The surface that the binder covers on its target, a DUF4440 domain-containing protein from Alphaproteobacteria, is formed by neighbouring helices, the edge of a strand and nearby loops. It mixes nonpolar side chains and exposed backbone with several charged groups. The binder is a 68-residue minibinder. All structures and binding effects described here are predicted by computation, and none has been measured.

The target sequence is: MTKTLTPRQIVDQAYEALLKNGDVDGFLAHFDENSVLVEAPSLPYGGTFKGRDTIKAAIGGVFQYYSALTLTTEAITEGDGWVIAYGTFSATTARTGKTVTMPLAEVWKFNGDKVALLHPVYSDTKAVIDALA

The starting binder sequence is: SDAELIKEISRSSVDFLDELGVDDEDEAVRLLGKYLKEKGLVREKTPKIVIKIIYSVAKDLLEARRRQ

Modelled complex:
């Protein structure tokens, strides 16, 4: 039996699953074969990833660039099938041990109760590139 | 490179889990973390959340390997 969750509730549950519990399958509960993750193309983990399994591997890759990674949300807004979570990205690079902190927005677009798009938008990709170099 | 390190982490994790035989997820994650740290593949301070994510991806890859 499927519960009908709003896009906002889906995003809240996804963040709890991944960021508090390391539960990638829980994060992806409403992703399917049509879902797209867009990571900033200039980053070493950048690109466009389609489908739940491909997205899971991409997320795993992102977490391996960093020895510590947090995203704290400060505001979440929703409307018209979009959810935008604004907050602070903070991470320590795994290879170089550098700490980078910046505002980050994550843009979610929904098709009903399925995620059509997830797009993290970094305020400063150059700072990320420099920390990872 | 980072890409080469990440590939090695994935390969080593799949191989380790294939040999491990532990059904309990929390214990498997703990043992995988210990293994990866001892091999120098992740930093000693790597948090459990990161190890759990590595485990989840590696488990999928292991299941795919076993179906072939």
């Amino acid at each position: 039996m499927t519960k009908t969750l709003t896009p906002r509730q889906i995003v809240d549950q996804a963040y709890e699953a991944l960021l508090k519990n390391g539960d990638v399958d829980g994060f992806l509960a409403h992703f399917d074969e049509n879902s797209v993750l867009v990571e900033a193309p200039s980053l070493p983990y950048g690109g466009t990833f389609k489908g739940r399994d491909t997205i899971k591997a991409a997320i795993g890759g992102v977490f391996q660039y960093y020895s510590a990674l947090t995203l704290t949300t400060e505001a979440i807004t929703e409307g018209d099938g979009w959810v935008i979570a604004y907050g602070t990205f903070s991470a320590t690079t795994a290879r170089t041990g550098k700490t980078v902190t910046m505002p980050l927005a994550e843009v979610w677009k929904f098709n009903g109760d399925k995620v059509a798009l997830l797009h993290p938008v970094y305020s400063d990709t150059k700072a990320v590139i420099d920390a990872l170099a | 490179s980072d890409a080469e390190l990440i590939k090695e982490i994935s390969r080593s994790s799949v191989d380790f889990l294939d040999e491990l035989g532990v059904d309990d997820e929390d214990e498997a994650v703990r043992l995988l973390g210990k293994y990866l740290k001892e091999k120098g593949l992740v930093r000693e301070k790597t948090p459990k959340i990161v190890i759990k994510i590595i485990y989840s991806v590696a488990k999928d890859l292991l299941e795919a390997r076993r179906r072939q």

Initially, the binder's first helix lies against target Gln64, Tyr65 and Arg95, and a binder loop passes target Ser67 and Ala94. Its third helix runs across target Gly22 and Phe63 towards target Lys56. Each mutant is made from, and compared with, the best design so far, called the template.

The first mutant combines Asp2Phe and Ile6Ser. Binder Asp2 touches target Tyr65 and forms a salt bridge with Arg95, while binder Ile6 rests against target Gln64 and Tyr65. The predicted outcome is a loss of binding. Phe2 keeps the old neighbours and reaches target Leu132, and Ser6 hydrogen-bonds to Gln64. These additions apparently do not repay the loss of the salt bridge and of the nonpolar contact between position 6 and Tyr65.

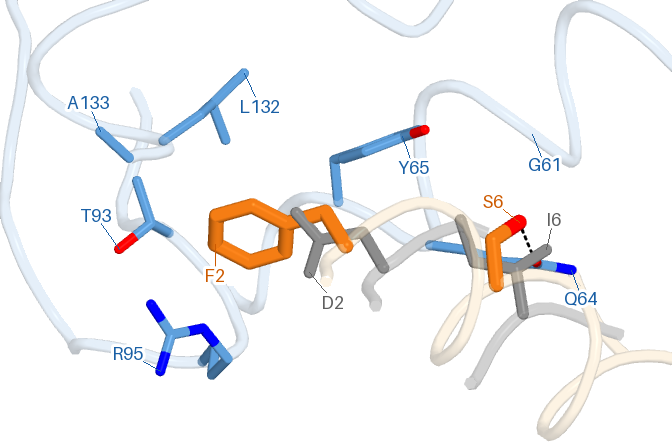
Asp2Phe and Ile6Ser near target Gln64, Tyr65, Arg95 and Leu132, with old side chains in gray, new ones in orange and target residues in blue. The close-ups each come from a single predicted structure, whose polar contacts are dashed; the text goes by what most predictions agree on, which may be fewer bonds.

Ile49Tyr is paired with Asp60Gln. Binder Ile49 only grazes target residues 18 to 20 and Gly22, and binder Asp60 forms a salt bridge with target Lys56 while lying near the like-charged Asp25. With these mutations applied, modelled binding is reduced. Tyr49 meets target Gly22 and Phe63 and hydrogen-bonds to the Leu69 backbone, while Gln60 bonds to the backbone of target Asp53. The lost charge pairing may outweigh these gains, although the tyrosine could also be responsible.

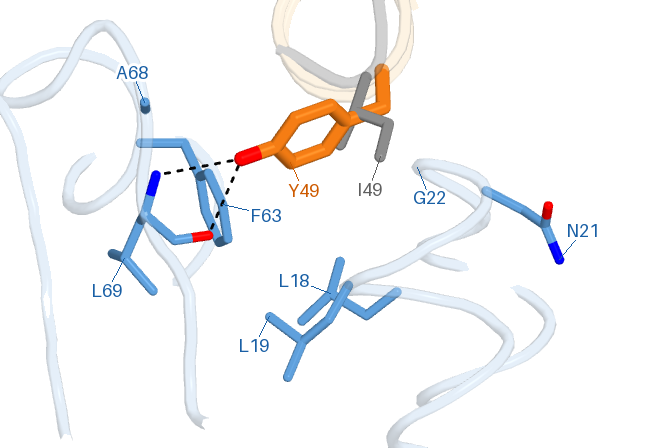
Ile49Tyr beside target Gly22, Phe63 and Leu69.

Ile53Val and Ile54Met alter adjacent positions in the third helix. Binder Ile53 contacts target Leu18, Gly22, Val24 and Phe63, and binder Ile54 leans on target Gln64. Once they are introduced, the binder is expected to bind about as before, and the template is kept. Val53 gives up Leu18 and Val24, while Met54 still touches Gln64. This suggests that Gly22 and Phe63 are the more important partners of position 53.

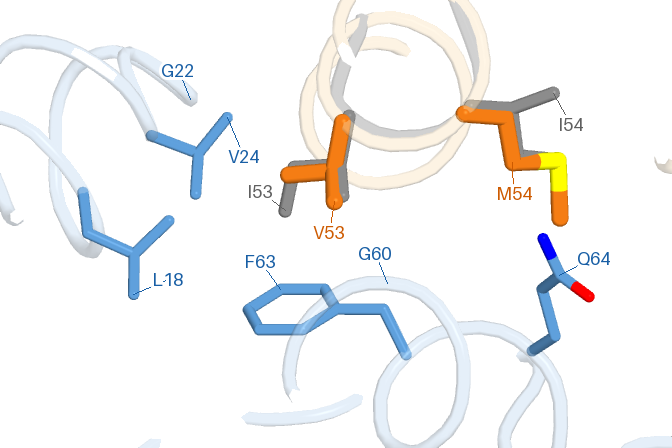
Ile53Val and Ile54Met near target Leu18, Gly22, Val24, Phe63 and Gln64.

Ile53Val is then combined with Ile49Met, again replacing the isoleucine that spans target Leu18, Gly22, Val24 and Phe63 and the one that skims the surface nearby. In sum, the prediction is an improvement, and both mutations enter the template. Met49 and Val53 each settle against target Gly22 and Phe63. Elsewhere, binder Leu5 reaches target Arg95, and binder Asp60 no longer lies close to target Asp25. Glycine leaves room for close approach, so shared nonpolar cover of Gly22 and Phe63 plausibly helps, though neither mutation is tested alone.

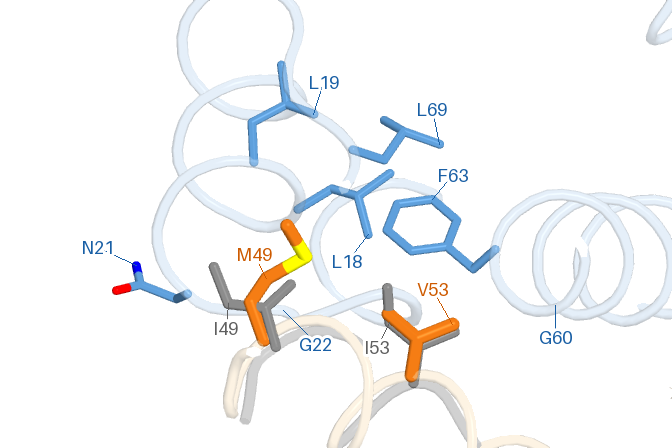
Ile53Val and Ile49Met near target Leu18, Gly22 and Phe63.

Ser1Phe and Val50Asp affect residues with little direct contact: binder Ser1 brushes target Arg95, and binder Val50 sits just off target Phe63, Tyr66 and Ser67. Relative to the template, this mutant is predicted to bind far worse. No reliable arrangement of the complex emerges, so its contacts cannot be read. One possibility is that a charge at position 50 is costly to shield from water beside the aromatic rings.

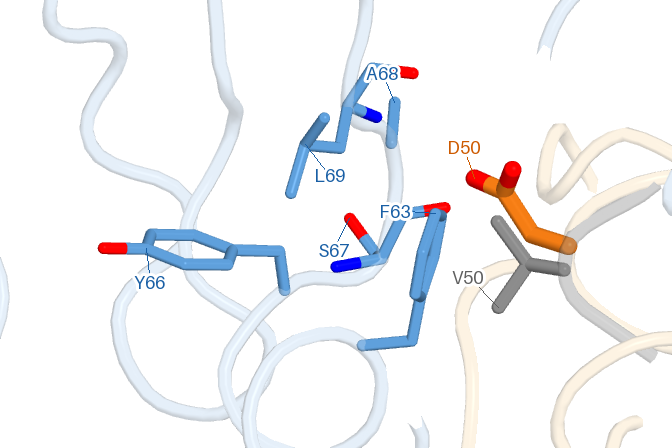
Val50Asp near target Phe63, Tyr66 and Ser67.

Met49Ile and Ser56Val replace the methionine lying on target Gly22 and Phe63 and the serine that hydrogen-bonds to target Lys56. The computed outcome is a large loss of binding, and the binder's placement becomes uncertain. Ile49 was tolerated alongside Val53 earlier, so suspicion falls on Val56, which has no hydroxyl to offer the lysine.

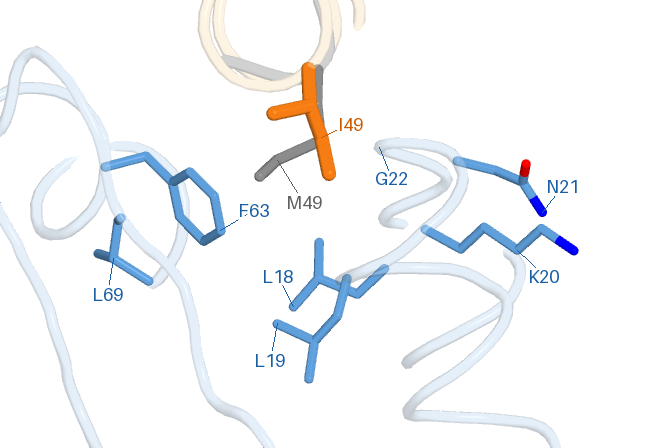
Met49Ile near target Leu18, Gly22 and Phe63.

In the mutant carrying Arg43Tyr and Met49Ser, the replaced arginine touches target Ser67 and hydrogen-bonds to the Ala94 backbone, and the methionine covers target Gly22 and Phe63. With both applied, predicted binding is sharply reduced. Tyr43 keeps those partners and adds a backbone bond to target Gly97, but Ser49 scarcely reaches the surface, and binder Lys52 loses its bond to the backbone of target Asn21. A small polar residue at position 49 probably leaves the nonpolar patch poorly covered.

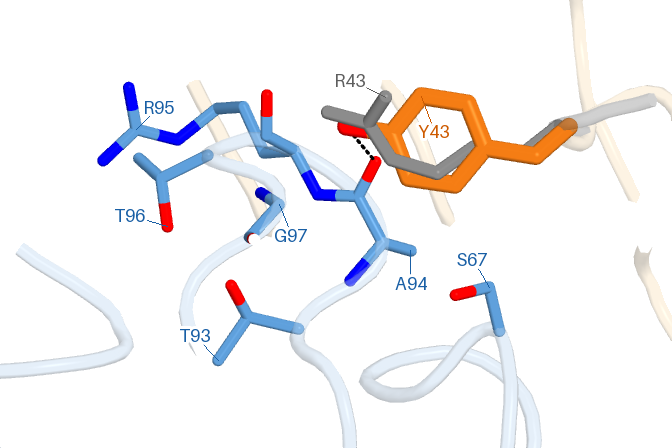
Arg43Tyr beside target Ser67, Ala94 and Gly97.

Met49Leu and Val53Tyr change both binder residues that lie on target Gly22 and Phe63. Once they are introduced, the binder is expected to bind much more loosely. The model cannot place it with confidence. A tyrosine ring may be too bulky where the helix approaches the target so closely, although the effect of Leu49 cannot be separated.

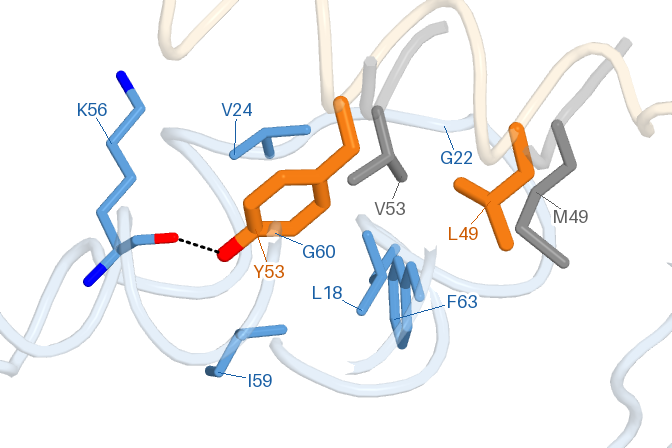
Val53Tyr and Met49Leu near target Gly22, Val24, Gly60 and Phe63.

Arg43Tyr recurs with Ile54Asn, replacing the arginine at target Ser67 and Ala94 and the isoleucine against target Gln64. The prediction amounts to a severe setback, with no dependable bound structure. Tyr43 was compatible with a defined complex before, which points tentatively to Asn54. Asparagine is more polar than isoleucine or methionine and less favourable in a helix.

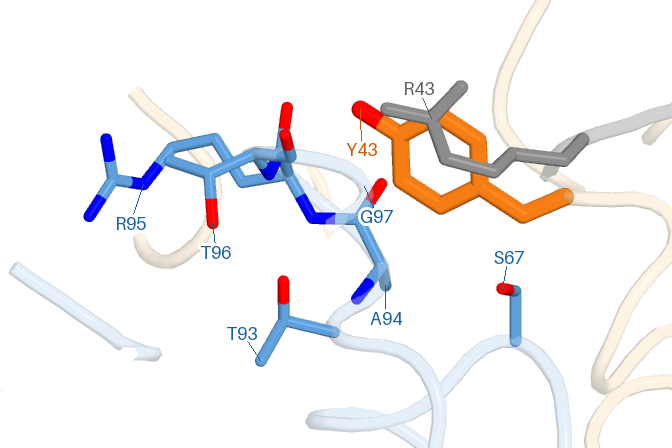
Arg43Tyr, laid onto the template's pose, near target Ser67, Ala94 and Gly97.

Arg43Val and Ser56Asp replace the binder's hydrogen-bonding partners for target Ala94 and Lys56, respectively. Relative to the template, the mutant is predicted to bind far worse, and its position on the target is unresolved. A valine side chain cannot hydrogen-bond. Aspartate might pair with Lys56, but it also brings negative charge towards target Asp23 and Asp25, so either mutation could be at fault.

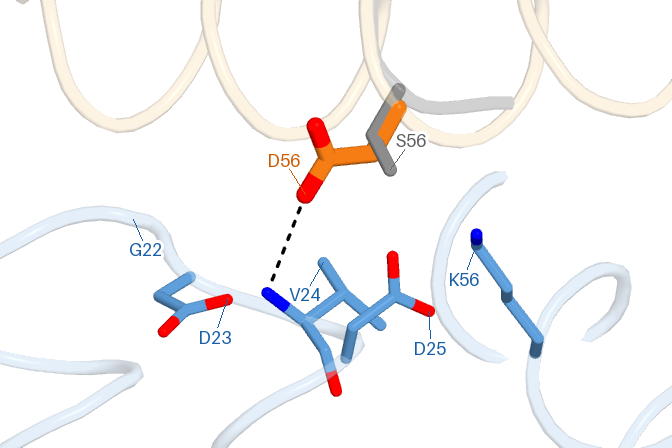
Ser56Asp near target Asp23, Val24, Asp25 and Lys56.

Leu5Tyr and Ile54Pro act on separate helices, where binder Leu5 touches target Arg95 and binder Ile54 touches target Gln64. The modelled outcome is a large loss of binding, without a trustworthy complex. Proline within a helix breaks its backbone hydrogen bonding, so distortion of the third helix is a likely cause.

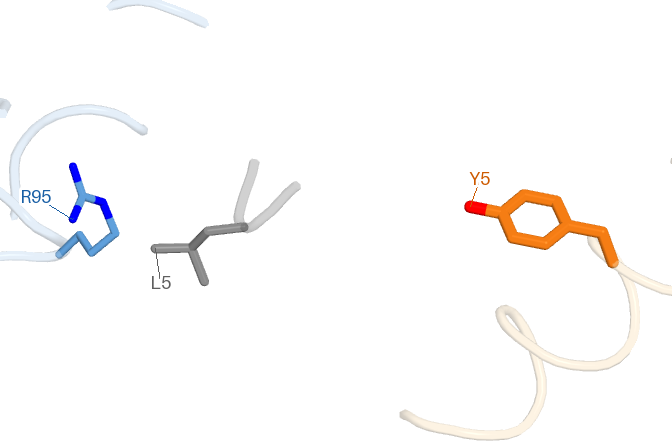
Leu5Tyr, laid onto the template's pose, beside target Arg95.

Ile6Ala accompanies Arg43Tyr in another mutant. Binder Ile6 contacts target Gln64 and Tyr65, and binder Arg43 contacts target Ser67 and the Ala94 backbone. With these applied, computed binding is reduced. Ala6 keeps the same neighbours with less nonpolar surface, and Tyr43 bonds to the backbone of target Gly97 instead of Ala94. Either change may contribute, and new contacts elsewhere, including binder Ala3 with target Tyr65, do not compensate.

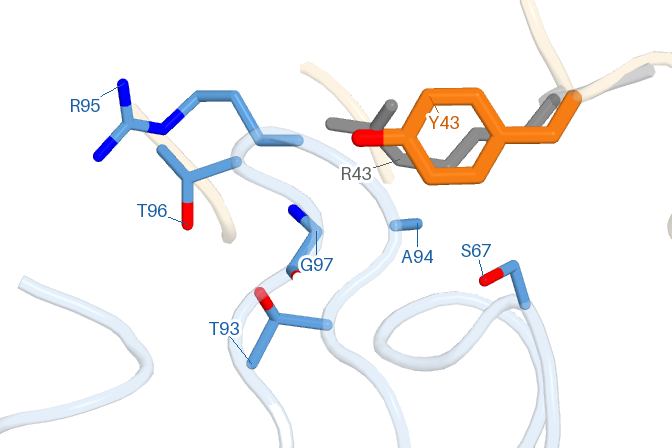
Arg43Tyr near target Ser67, Ala94 and Gly97.

Pro47Ser is combined with Met49Val. Binder Pro47 makes only glancing contact with target Ser67 and Ala68, while binder Met49 covers target Gly22 and Phe63. Once they are introduced, the binder is predicted to bind much more tightly, and this mutant becomes the template. Ser47 forms a backbone-to-backbone hydrogen bond with Ser67 and lies against Ala68, and Val49 keeps the methionine's partners. Binder Thr46 also reaches Ser67, while binder Arg43 now rests on target Ala94 without bonding to it. Binder Leu5 leaves target Arg95, and binder Asp60 again nears target Asp25. Unlike proline, serine has a backbone NH and greater freedom, which may let the loop pair with the strand edge, though the compact valine may share the credit.

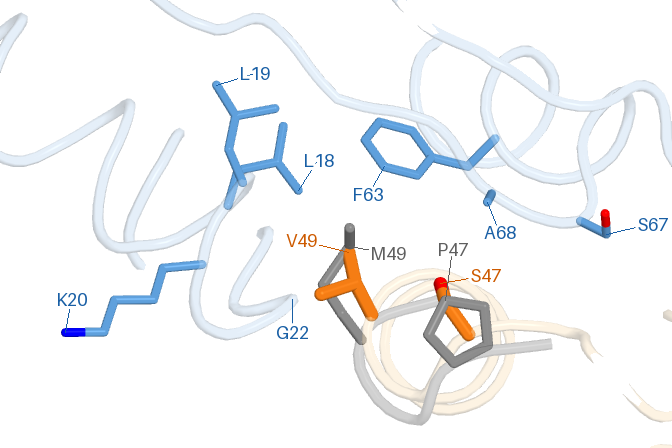
Met49Val and Pro47Ser near target Gly22, Phe63, Ser67 and Ala68.

Ala3Val and Lys45Asn alter binder residues at the fringes of target Tyr65 and Ser67, respectively. In sum, the prediction is a neutral change, and the template stands. Both new side chains remain peripheral, which probably explains the tolerance, although binder Arg43 regains its bond to the target Ala94 backbone.

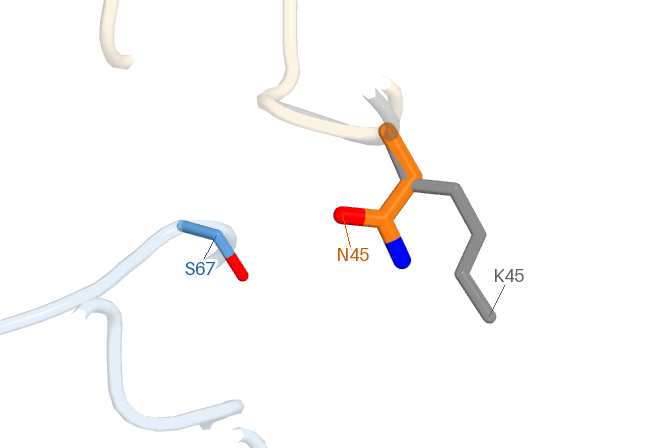
Lys45Asn beside target Ser67.

Arg43Ala and Asp60Asn remove two binder charges. Arg43 lies against target Ser67 and Ala94, and Asp60 forms the salt bridge with target Lys56. Relative to the template, the mutant is expected to bind far worse. Both replacements make only faint contact, and binder Val49 loses target Phe63. Weakening two widely separated anchors together probably costs more than is gained by relieving repulsion from target Asp25.

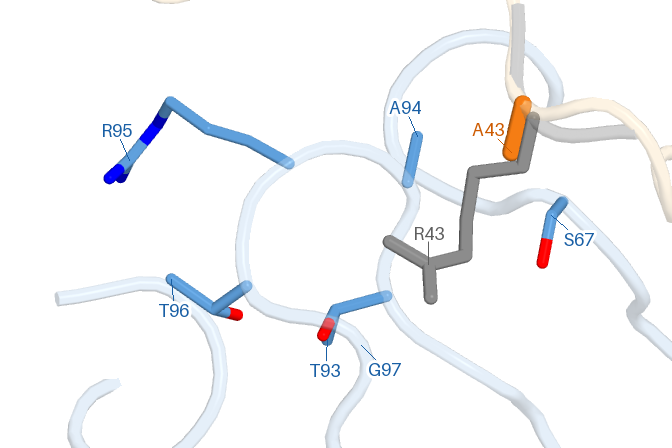
Arg43Ala near target Ser67 and Ala94.

Asp2Glu and Arg43Lys both preserve charge. Binder Asp2 touches target Tyr65 and pairs with Arg95, and binder Arg43 meets target Ser67 and Ala94. The predicted outcome is a loss of binding. Glu2 retains the contacts and the salt bridge, whereas Lys43 leaves Ser67 and only skirts Ala94 and Arg95. This suggests that arginine's broad, flat guanidinium group matters beyond its charge.

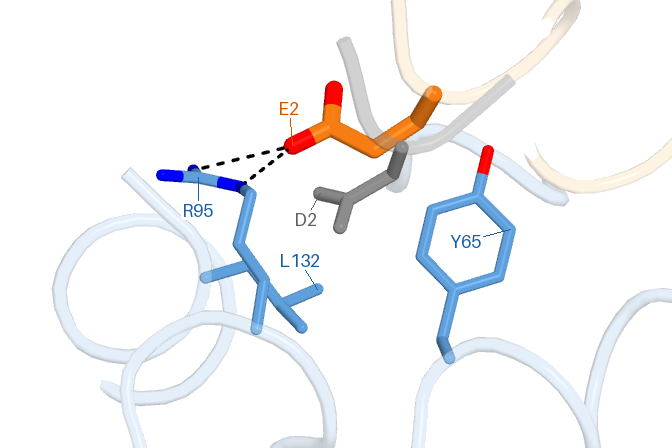
Asp2Glu near target Tyr65, Arg95 and Leu132.

Lys52His is paired with Val53Leu. Binder Lys52 hydrogen-bonds to the backbone of target Asn21 and touches Gly22, while binder Val53 sits on target Gly22 and Phe63. With both applied, modelled binding is greatly reduced. His52 preserves the lysine's contacts, but Leu53 trades Gly22 for target Val24 and Gly60. Binder Val49 loses Phe63, and binder Ser56 loses its bond to target Lys56. Since isoleucine and valine are both accommodated at position 53, leucine's different branching may unseat the helix.

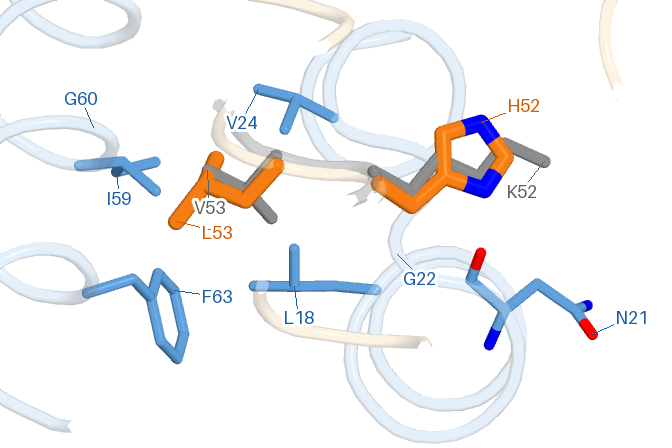
Val53Leu and Lys52His near target Asn21, Gly22, Val24, Gly60 and Phe63.

The best design overall carries Pro47Ser, Ile49Val and Ile53Val. It is predicted to bind far better than the starting design, with a confidently modelled interface.

Its sequence is: SDAELIKEISRSSVDFLDELGVDDEDEAVRLLGKYLKEKGLVREKTSKVVIKVIYSVAKDLLEARRRQ

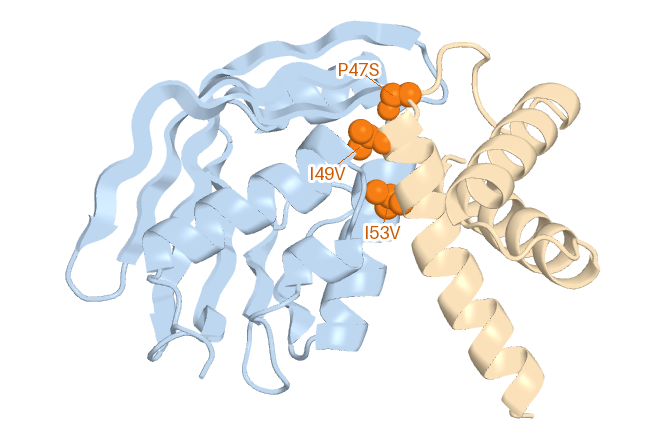
The final complex, with the target in pale blue, the binder in pale orange and side chains that differ from the start as orange spheres.

For this target, the predictions favour compact nonpolar residues at binder positions 49 and 53, with valine at both covering target Gly22 and Phe63, and a serine at 47 whose backbone pairs with target Ser67. Nonpolar side chains at binder positions 6 and 54 suit target Gln64, with position 6 also covering Tyr65. Around this core, the favoured binder residues are Asp2 for target Arg95, Arg43 for target Ser67 and Ala94, Lys52 for the target Asn21 backbone, and Ser56 and Asp60 for target Lys56.

Because the mutations come in pairs, the cautions are provisional. The predictions disfavour removing either salt bridge, replacing Arg43 or Ser56, placing leucine or tyrosine at 53, putting polar residues at 49, 50 or 54, and introducing proline into the third helix.